A helical protein surface crowded with charges poses a chemical problem: each polar group that a binder buries gives up its water and needs a suitable partner in return. The site on EspC, an excreted virulence factor of the actinomycete type VII (ESX) secretion system, was such a surface, with acidic and basic side chains interspersed among a few nonpolar ones. The binder was a nanobody. All structures and effects on binding described here were computed rather than measured, and they may be mistaken.

Target sequence: MKELTVITDSLRDEAHKWLTLSDRVAAIKTATEQLTLDASAFFVGDCTTAVHAKAYRDFHSFMVTIFTGAVTEFEQVGGALRHIADEYDRADEVISLDLNKIYSA

Starting nanobody sequence: QVQLVESGGGLVQVGGSLRLSCVVSGSDFSLSLVGWYRQAPGKRREMVADITASGATYYAGSVKGRFTISRDNAKKTSYLQMNNVKPEDTGVYYCRLFDLGDYWGQGTQVTVSS

Here is the predicted structure of the unmutated complex.
Amino acid sequence: MKELTVITDSLRDEAHKWLTLSDRVAAIKTATEQLTLDASAFFVGDCTTAVHAKAYRDFHSFMVTIFTGAVTEFEQVGGALRHIADEYDRADEVISLDLNKIYSA
Amino acid sequence: QVQLVESGGGLVQVGGSLRLSCVVSGSDFSLSLVGWYRQAPGKRREMVADITASGATYYAGSVKGRFTISRDNAKKTSYLQMNNVKPEDTGVYYCRLFDLGDYWGQGTQVTVSS
Repeated sequence: MKELTVITDSLRDEAHKWLTLSDRVAAIKTATEQLTLDASAFFVGDCTTAVHAKAYRDFHSFMVTIFTGAVTEFEQVGGALRHIADEYDRADEVISLDLNKIYSA
Repeated sequence: QVQLVESGGGLVQVGGSLRLSCVVSGSDFSLSLVGWYRQAPGKRREMVADITASGATYYAGSVKGRFTISRDNAKKTSYLQMNNVKPEDTGVYYCRLFDLGDYWGQGTQVTVSS
């Protein structure tokens, strides 16, 4: 009972870390979505400017996709840890009641 | 430096209502998760409710349906609305801020009387 409570408290603390990380990655995603580079950032030579601009746009789109996925996955990890902690609390309560019935009969 | 100040505690009758506030300074409150915890005499501190930066809420089973957590990012403040309070709600209530660091307030006493 004491050990199980410490485990569920630890799981809830870990869940909070994942949820906080999800929210911070969401802020990074939003900031990334607003970062556009104009063509002048790629003036290295006239024949490669369009290739560099496209490469940047493709990478930028990929990074937004990755951050979007991370936001979702981190939120899901946090939610799962809280669910596991809640299930442990429920199971501990049920086990304690069942033992009472067994020993009191 | 991060500071959390709870207020709004006091004496409340069973079945009554009380609203706690937690004002945060020295952090990026808008990206932080705020938790409310309580500790009754002789018991372990337990989670009561939390609210994410995006406003998603989570409640302990013992307070679900009676307590409501909220936040006002412009005022850097979280609120815990306690309705239909019970004697077991008596204790010191703490706010906790998660922003990659882990910070606690000093606590505010809530006492539920009959």

Residues are numbered sequentially along each chain, without an antibody numbering scheme. In the starting model, the binder's R44, D50 and R96 formed salt bridges with the target's D9, R82 and D13, respectively, while its L33, D50 and F98 gathered around target H16. Each design was made from, and compared with, the best sequence so far, called the parent sequence. Substitutions always refer to the binder.

## Design 1: F98→E and D99→W

The variant with F98→E and D99→W in CDR3 was expected to bind less tightly than the parent sequence. F98 had rested against target H16, and D99 had grazed target T20 and R24. The variant could not be placed reliably on the target, so its contacts were unknown. Trading an aromatic surface for a charge, or adding bulk next door, could each have been costly. The parent sequence was kept.

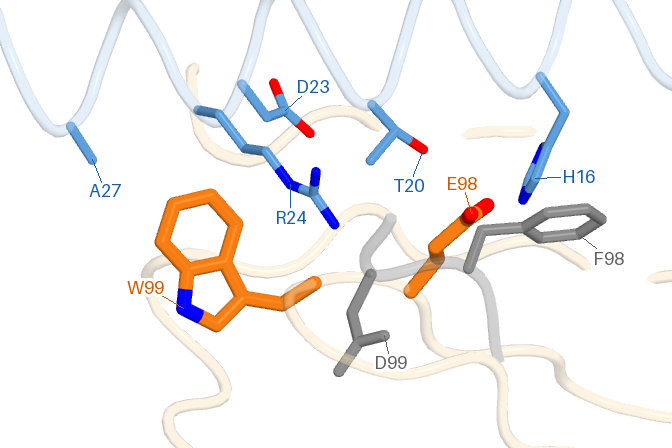
F98→E and D99→W near target H16, T20 and R24, with old side chains in gray, new ones in orange and target residues in blue. These views use one predicted model apiece and draw its polar contacts as dashes; the text follows the consensus of the predictions, so the two can differ.

## Design 2: Y58→H

Predicted binding by the Y58→H variant surpassed that of the parent sequence. In CDR2, both rings lay against target R82 and hydrogen-bonded to target D86. Histidine may have offered a better geometry for that pairing, but the unchanged contacts did not explain the gain. H58 was carried forward.

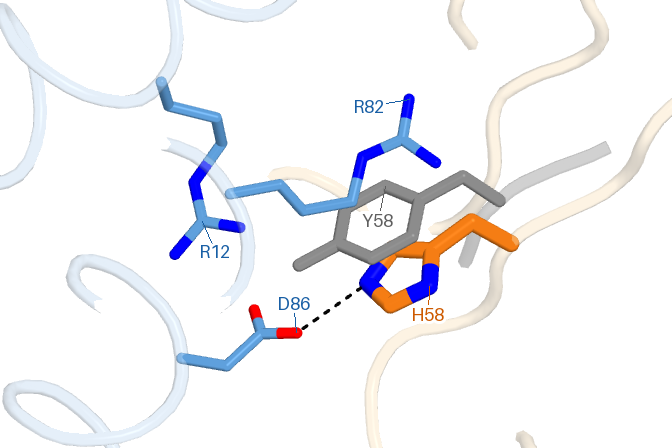
Y58→H with target R12, R82 and D86.

## Design 3: L31→G

With L31→G in CDR1, the binder was predicted to underperform the parent sequence. Leucine had covered target R24 and A27, whereas glycine only brushed target T20 and R24. The binder's L100 also lost its contact with that arginine. An arginine's hydrocarbon stem is a useful packing surface, and uncovering it, perhaps along with loosening the loop, probably accounted for the decline. L31 stayed.

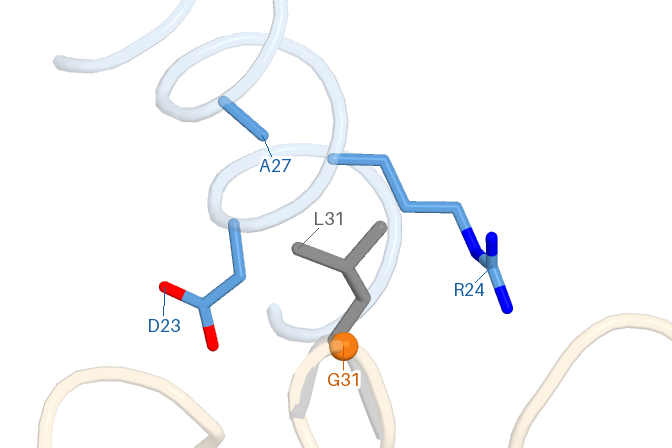
L31→G beside target D23, R24 and A27.

## Design 4: T52→R, S54→N and L100→W

Applied together, T52→R and S54→N in CDR2 and L100→W in CDR3 were predicted to benefit binding. T52 and S54 had scarcely reached target D23. The longer R52 lay along target L19 and D23 and formed salt bridges with D23 and E75, while N54 settled against D23. W100 touched target R24 as leucine had, and binder L33 lost contact with target L19.

Arginine suited this patch chemically, offering a nonpolar stem to the leucine and a charged tip to the acids, although its contribution could not be separated from the others. All three substitutions entered the parent sequence.

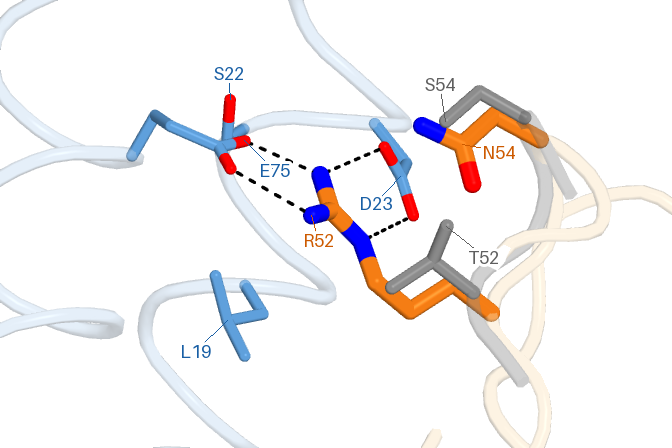
T52→R and S54→N among target L19, S22, D23 and E75.

## Design 5: H58→N and F98→V

In a word, the prediction for H58→N with F98→V was worse. N58 stayed against target R82 but lacked histidine's hydrogen bond to target D86. V98 kept phenylalanine's contact with target H16 and added K17, and binder R96 gained a hydrogen bond to target H16. With losses and gains mixed, neither substitution could be blamed alone, and the pair was dropped.

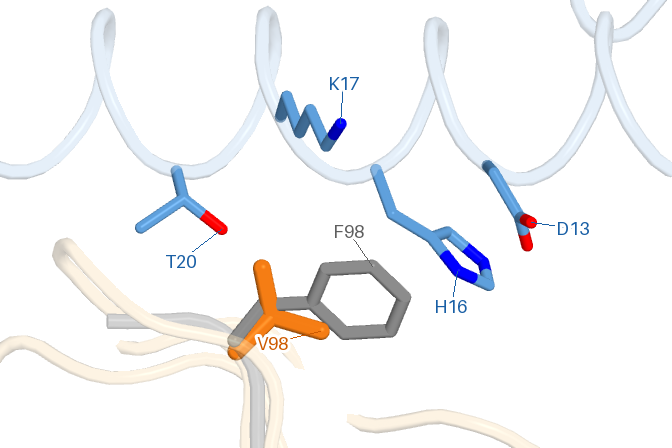
F98→V with target D13, H16, K17 and T20.

## Design 6: L33→Y and D99→G

Here L33→Y in CDR1 was combined with D99→G, and predicted binding was greatly diminished. Y33 retained leucine's contact with target H16 and added hydrogen bonds to target H16 and R82. However, binder D50 lost both its hydrogen bond and its packing with that histidine, suggesting that the larger ring had displaced an existing partner. Position 99 remained at the fringe near target R24, though glycine could have made the loop floppier. Neither substitution was retained.

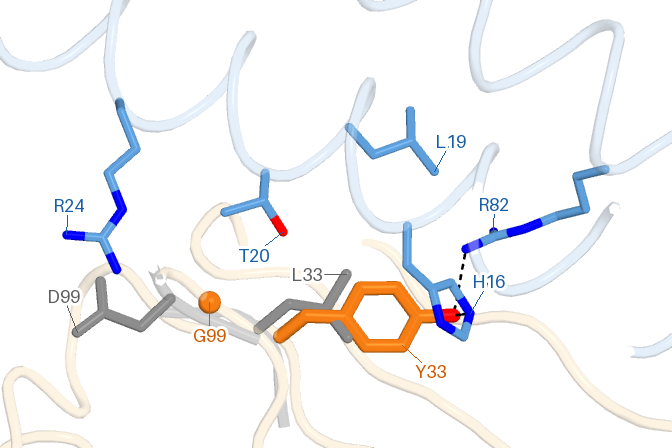
L33→Y and D99→G near target H16, L19, T20, R24 and R82.

## Design 7: L33→I

The L33→I variant was expected to hold the target less tightly than the parent sequence. Isoleucine touched target H16, as leucine had, and also reached target L19, so the contacts gave no reason for the decline. Branching closer to the backbone may have fitted this position less comfortably. Leucine was kept.

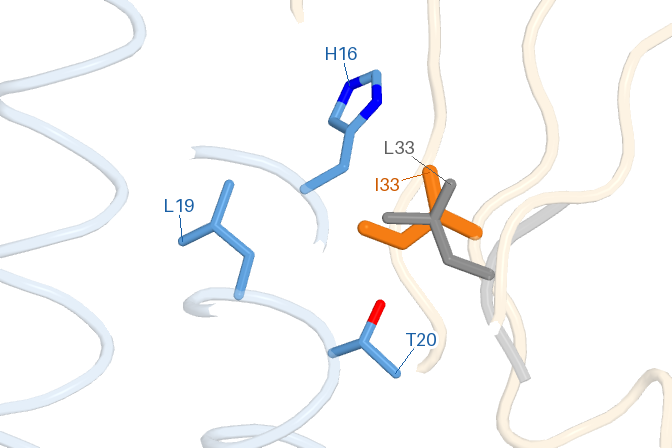
L33→I beside target H16, L19 and T20.

## Design 8: L31→I, S32→M and L33→Y

Modelled binding by the variant carrying L31→I, S32→M and L33→Y trailed far behind that of the parent sequence. I31 only skimmed target R24, where leucine had packed, and M32 lost serine's faint contact with it. Y33 again hydrogen-bonded to target H16 while binder D50 lost its packing there. Binder R44 gained a salt bridge with target D89, evidently to little avail. The recurrence pointed to crowding by tyrosine, although that substitution was never tested alone. The parent sequence stood.

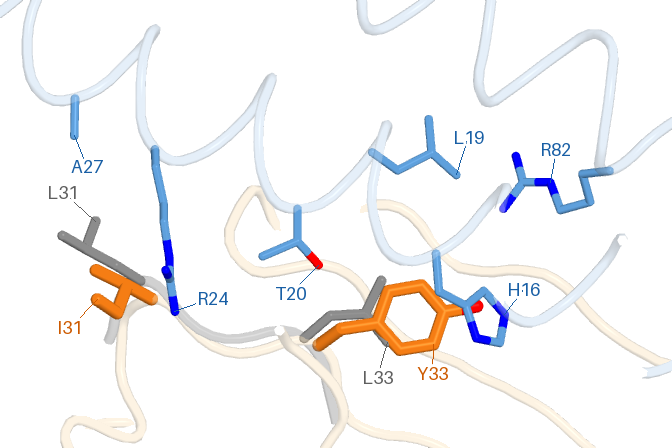
L33→Y and L31→I with target H16, L19, R24 and R82.

## Design 9: R96→K

With R96→K in CDR3, the binder was predicted to track the parent sequence closely. Lysine preserved the salt bridge to target D13, and binder S32 picked up a hydrogen bond to target R24. Positive charge at position 96 seemed to matter more than the group that carried it. With no clear gain, R96 remained.

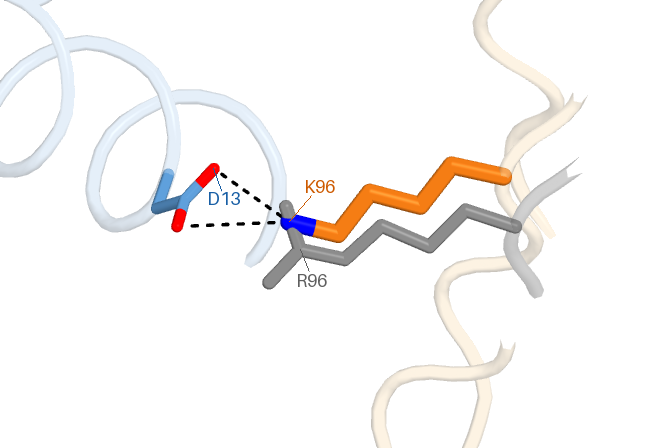
R96→K opposite target D13.

## Design 10: F98→V and G101→P

Introduced together into CDR3, F98→V and G101→P were predicted to be beneficial. Where phenylalanine had met only target H16, valine nestled among H16, K17 and T20. Binder R96 gained a hydrogen bond to target H16, and both S32 and the backbone of L31 hydrogen-bonded to target R24, while W100 left that arginine.

Neither glycine nor proline at 101 made steady contact, so any effect of proline probably came from restricting the loop's shape. Because F98→V had also appeared in the unsuccessful design 5, the credit belonged to the pair. Both were carried forward.

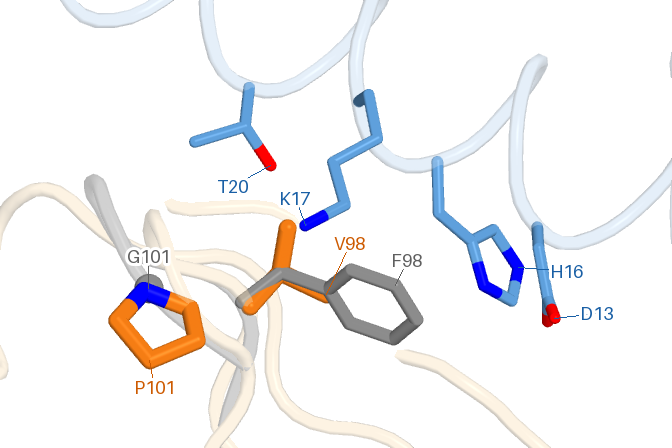
F98→V and G101→P near target D13, H16, K17 and T20.

## Design 11: D50→P, A53→S and V98→I

Summed up in a word, the forecast for D50→P, A53→S and V98→I was worse. In CDR2, P50 still touched target H16 but could supply neither aspartate's hydrogen bond to it nor the salt bridge to target R82. S53 hydrogen-bonded to target D23, as alanine's backbone had, but no longer packed there. I98 kept target K17 and T20 and lost H16.

Elsewhere, binder M47 shifted from target R12 to H16, R52 lost its packing against target D23, and R96 lost its bond to target H16. The thinner polar network was a plausible cause, and the set was discarded.

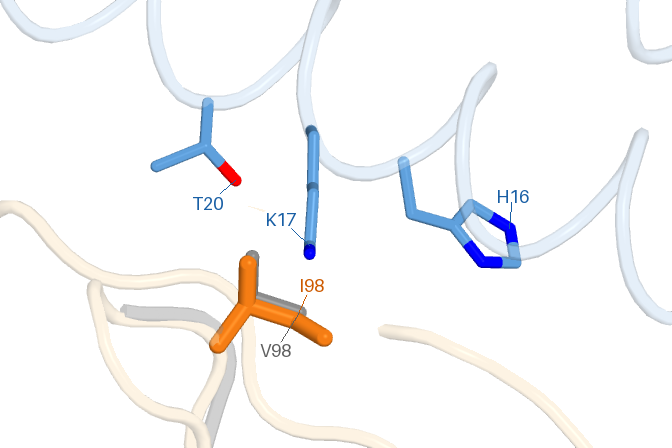
V98→I with target H16, K17 and T20.

## Design 12: H58→N and D102→S

Here H58→N was paired with D102→S in CDR3, and predicted binding was essentially unaffected. N58 again kept target R82 and lost the bond to D86. S102 exchanged aspartate's salt bridge with target K17 for a hydrogen bond to target D13. Binder R44 lost its bridge to target D9 and R96 its bond to H16, but binder L33 gained contacts with target L19 and T20, and Y37 with R12. These changes may have cancelled out, and they showed that the bond to D86 was not indispensable. The parent sequence was unchanged.

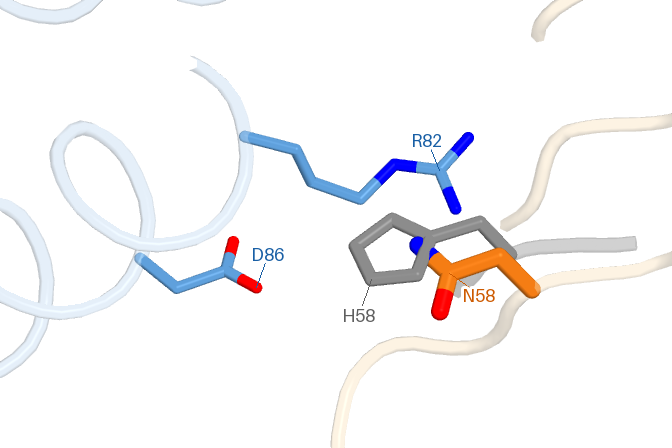
H58→N beside target R82 and D86.

## Design 13: R52→S and A53→I

The variant with R52→S and A53→I was expected to bind far less tightly than the parent sequence. Serine was too short to replace arginine's packing on target L19 or its salt bridges with target D23 and E75. I53 still touched D23 but lacked alanine's backbone hydrogen bond. Both substitutions weakened the hold on the same acidic patch, and neither was kept.

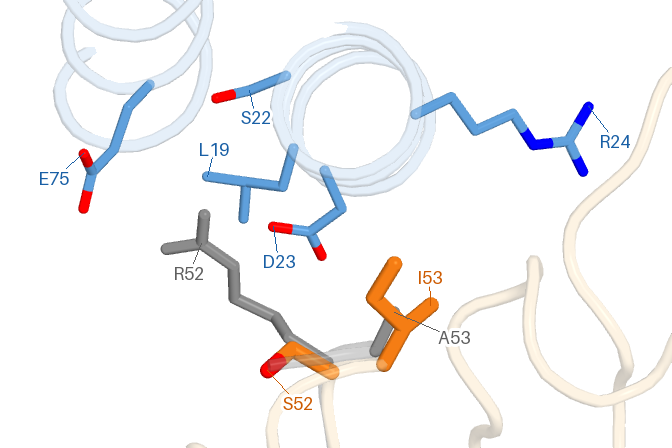
R52→S and A53→I with target L19, D23 and E75.

## Design 14: R52→Y

Computed binding by the R52→Y variant fell far short of the parent sequence's. No dependable binding arrangement emerged, so tyrosine's contacts could not be read. This single substitution did isolate position 52, however, and suggested that a large neutral ring could not stand in for a flexible cation between target D23 and E75. R52 stayed.

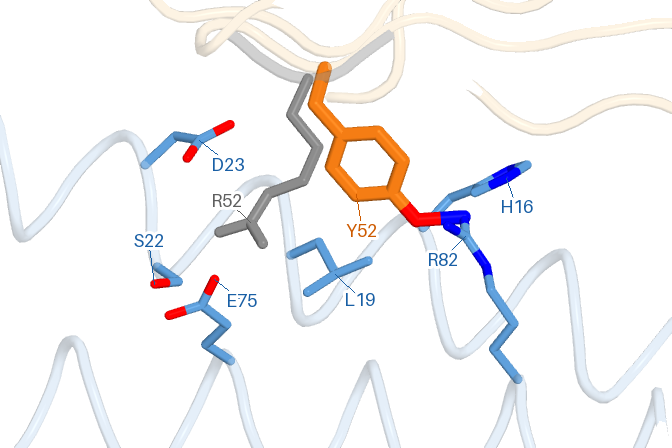
R52→Y near target L19, D23 and E75.

## Design 15: D50→H and R52→N

With D50→H and R52→N included, the binder was predicted to underperform the parent sequence by a wide margin. The substitutions removed the acid that had engaged target H16 and R82 and the base that had engaged target D23 and E75. The variant's position on the target was uncertain, but losing charge complementarity on both sides was a likely explanation. It was set aside.

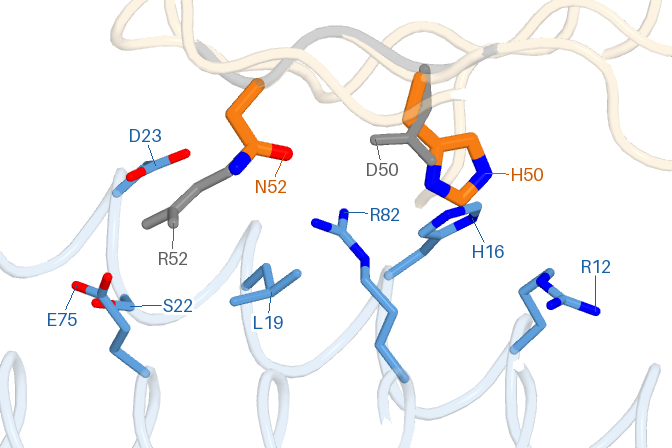
R52→N and D50→H, with the variant laid onto the earlier design's pose, near target H16, D23, E75 and R82.

## Design 16: D50→Q and D99→Y

Applied to this binder, D50→Q and D99→Y were predicted to be highly detrimental. D50 had paired with target R82, and in this parent sequence D99 formed a salt bridge with target R24. Neutral replacements could preserve neither charge pair, and modelling found no convincing placement. The cost could not be divided between the substitutions, and both aspartates remained.

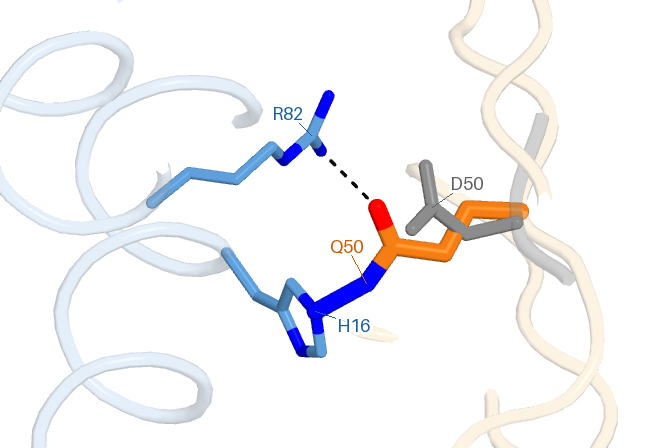
D50→Q with target H16 and R82.

## Design 17: V98→Y and D102→Y

For V98→Y with D102→Y, the one-word prediction was worse. Y98 touched and hydrogen-bonded to target H16 but gave up valine's contacts with K17 and T20. Y102 leaned on target D13 and K17 and bonded to the D13 backbone, at the price of aspartate's salt bridge with K17. Binder R44 lost its bridge to target D9, and R96 its bond to H16. Design 12 had tolerated similar polar losses, so poor accommodation of the rings may have contributed. The pair was not adopted.

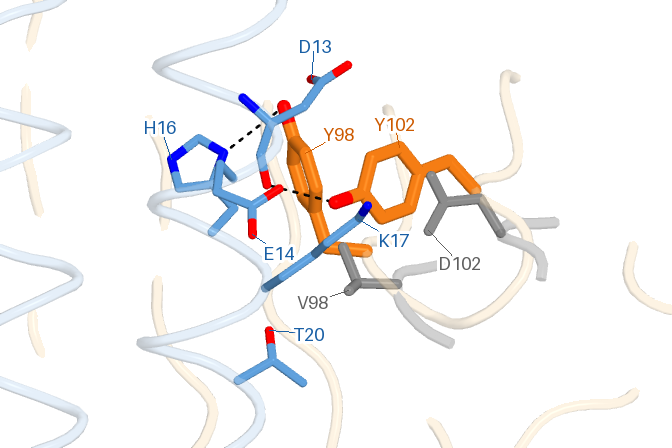
V98→Y and D102→Y among target D13, H16, K17 and T20.

## What the predictions favored

The best sequence overall was design 10, which carried T52→R, S54→N, Y58→H, F98→V, L100→W and G101→P. It was predicted to bind far better than the starting nanobody, with moderate confidence in the modelled interface.

Final nanobody sequence: QVQLVESGGGLVQVGGSLRLSCVVSGSDFSLSLVGWYRQAPGKRREMVADIRANGATHYAGSVKGRFTISRDNAKKTSYLQMNNVKPEDTGVYYCRLVDWPDYWGQGTQVTVSS

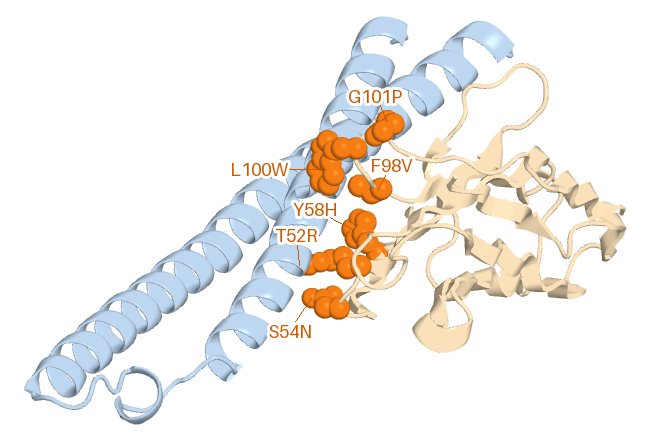
The whole final complex, with the target in pale blue, the binder in pale orange and side chains that differ from the start as orange spheres.

The predictions favored complementary charges arranged around close packing on target H16. The clearest preference was for arginine at binder position 52, reaching across target L19 to D23 and E75. Aspartate at 50 suited target H16 and R82, and every design that replaced it declined, though always alongside other substitutions. Position 96 accepted either arginine or lysine opposite target D13. Binder D99 and D102 answered target R24 and K17, and R44 answered D9, although the latter two pairings could be traded for other contacts.

Among the uncharged positions, the models favored leucine at 31 and 33, and histidine over tyrosine at 58, beside target R82 and D86. They also favored compact valine at 98 when accompanied by proline at 101, with W100 lying against target K17, T20 and L21.

The changes to avoid, on these predictions, were removing the charges at 50 and 52, stripping the side chain from 31, and placing tyrosine at 33, where new hydrogen bonds to target H16 came with the loss of an established contact.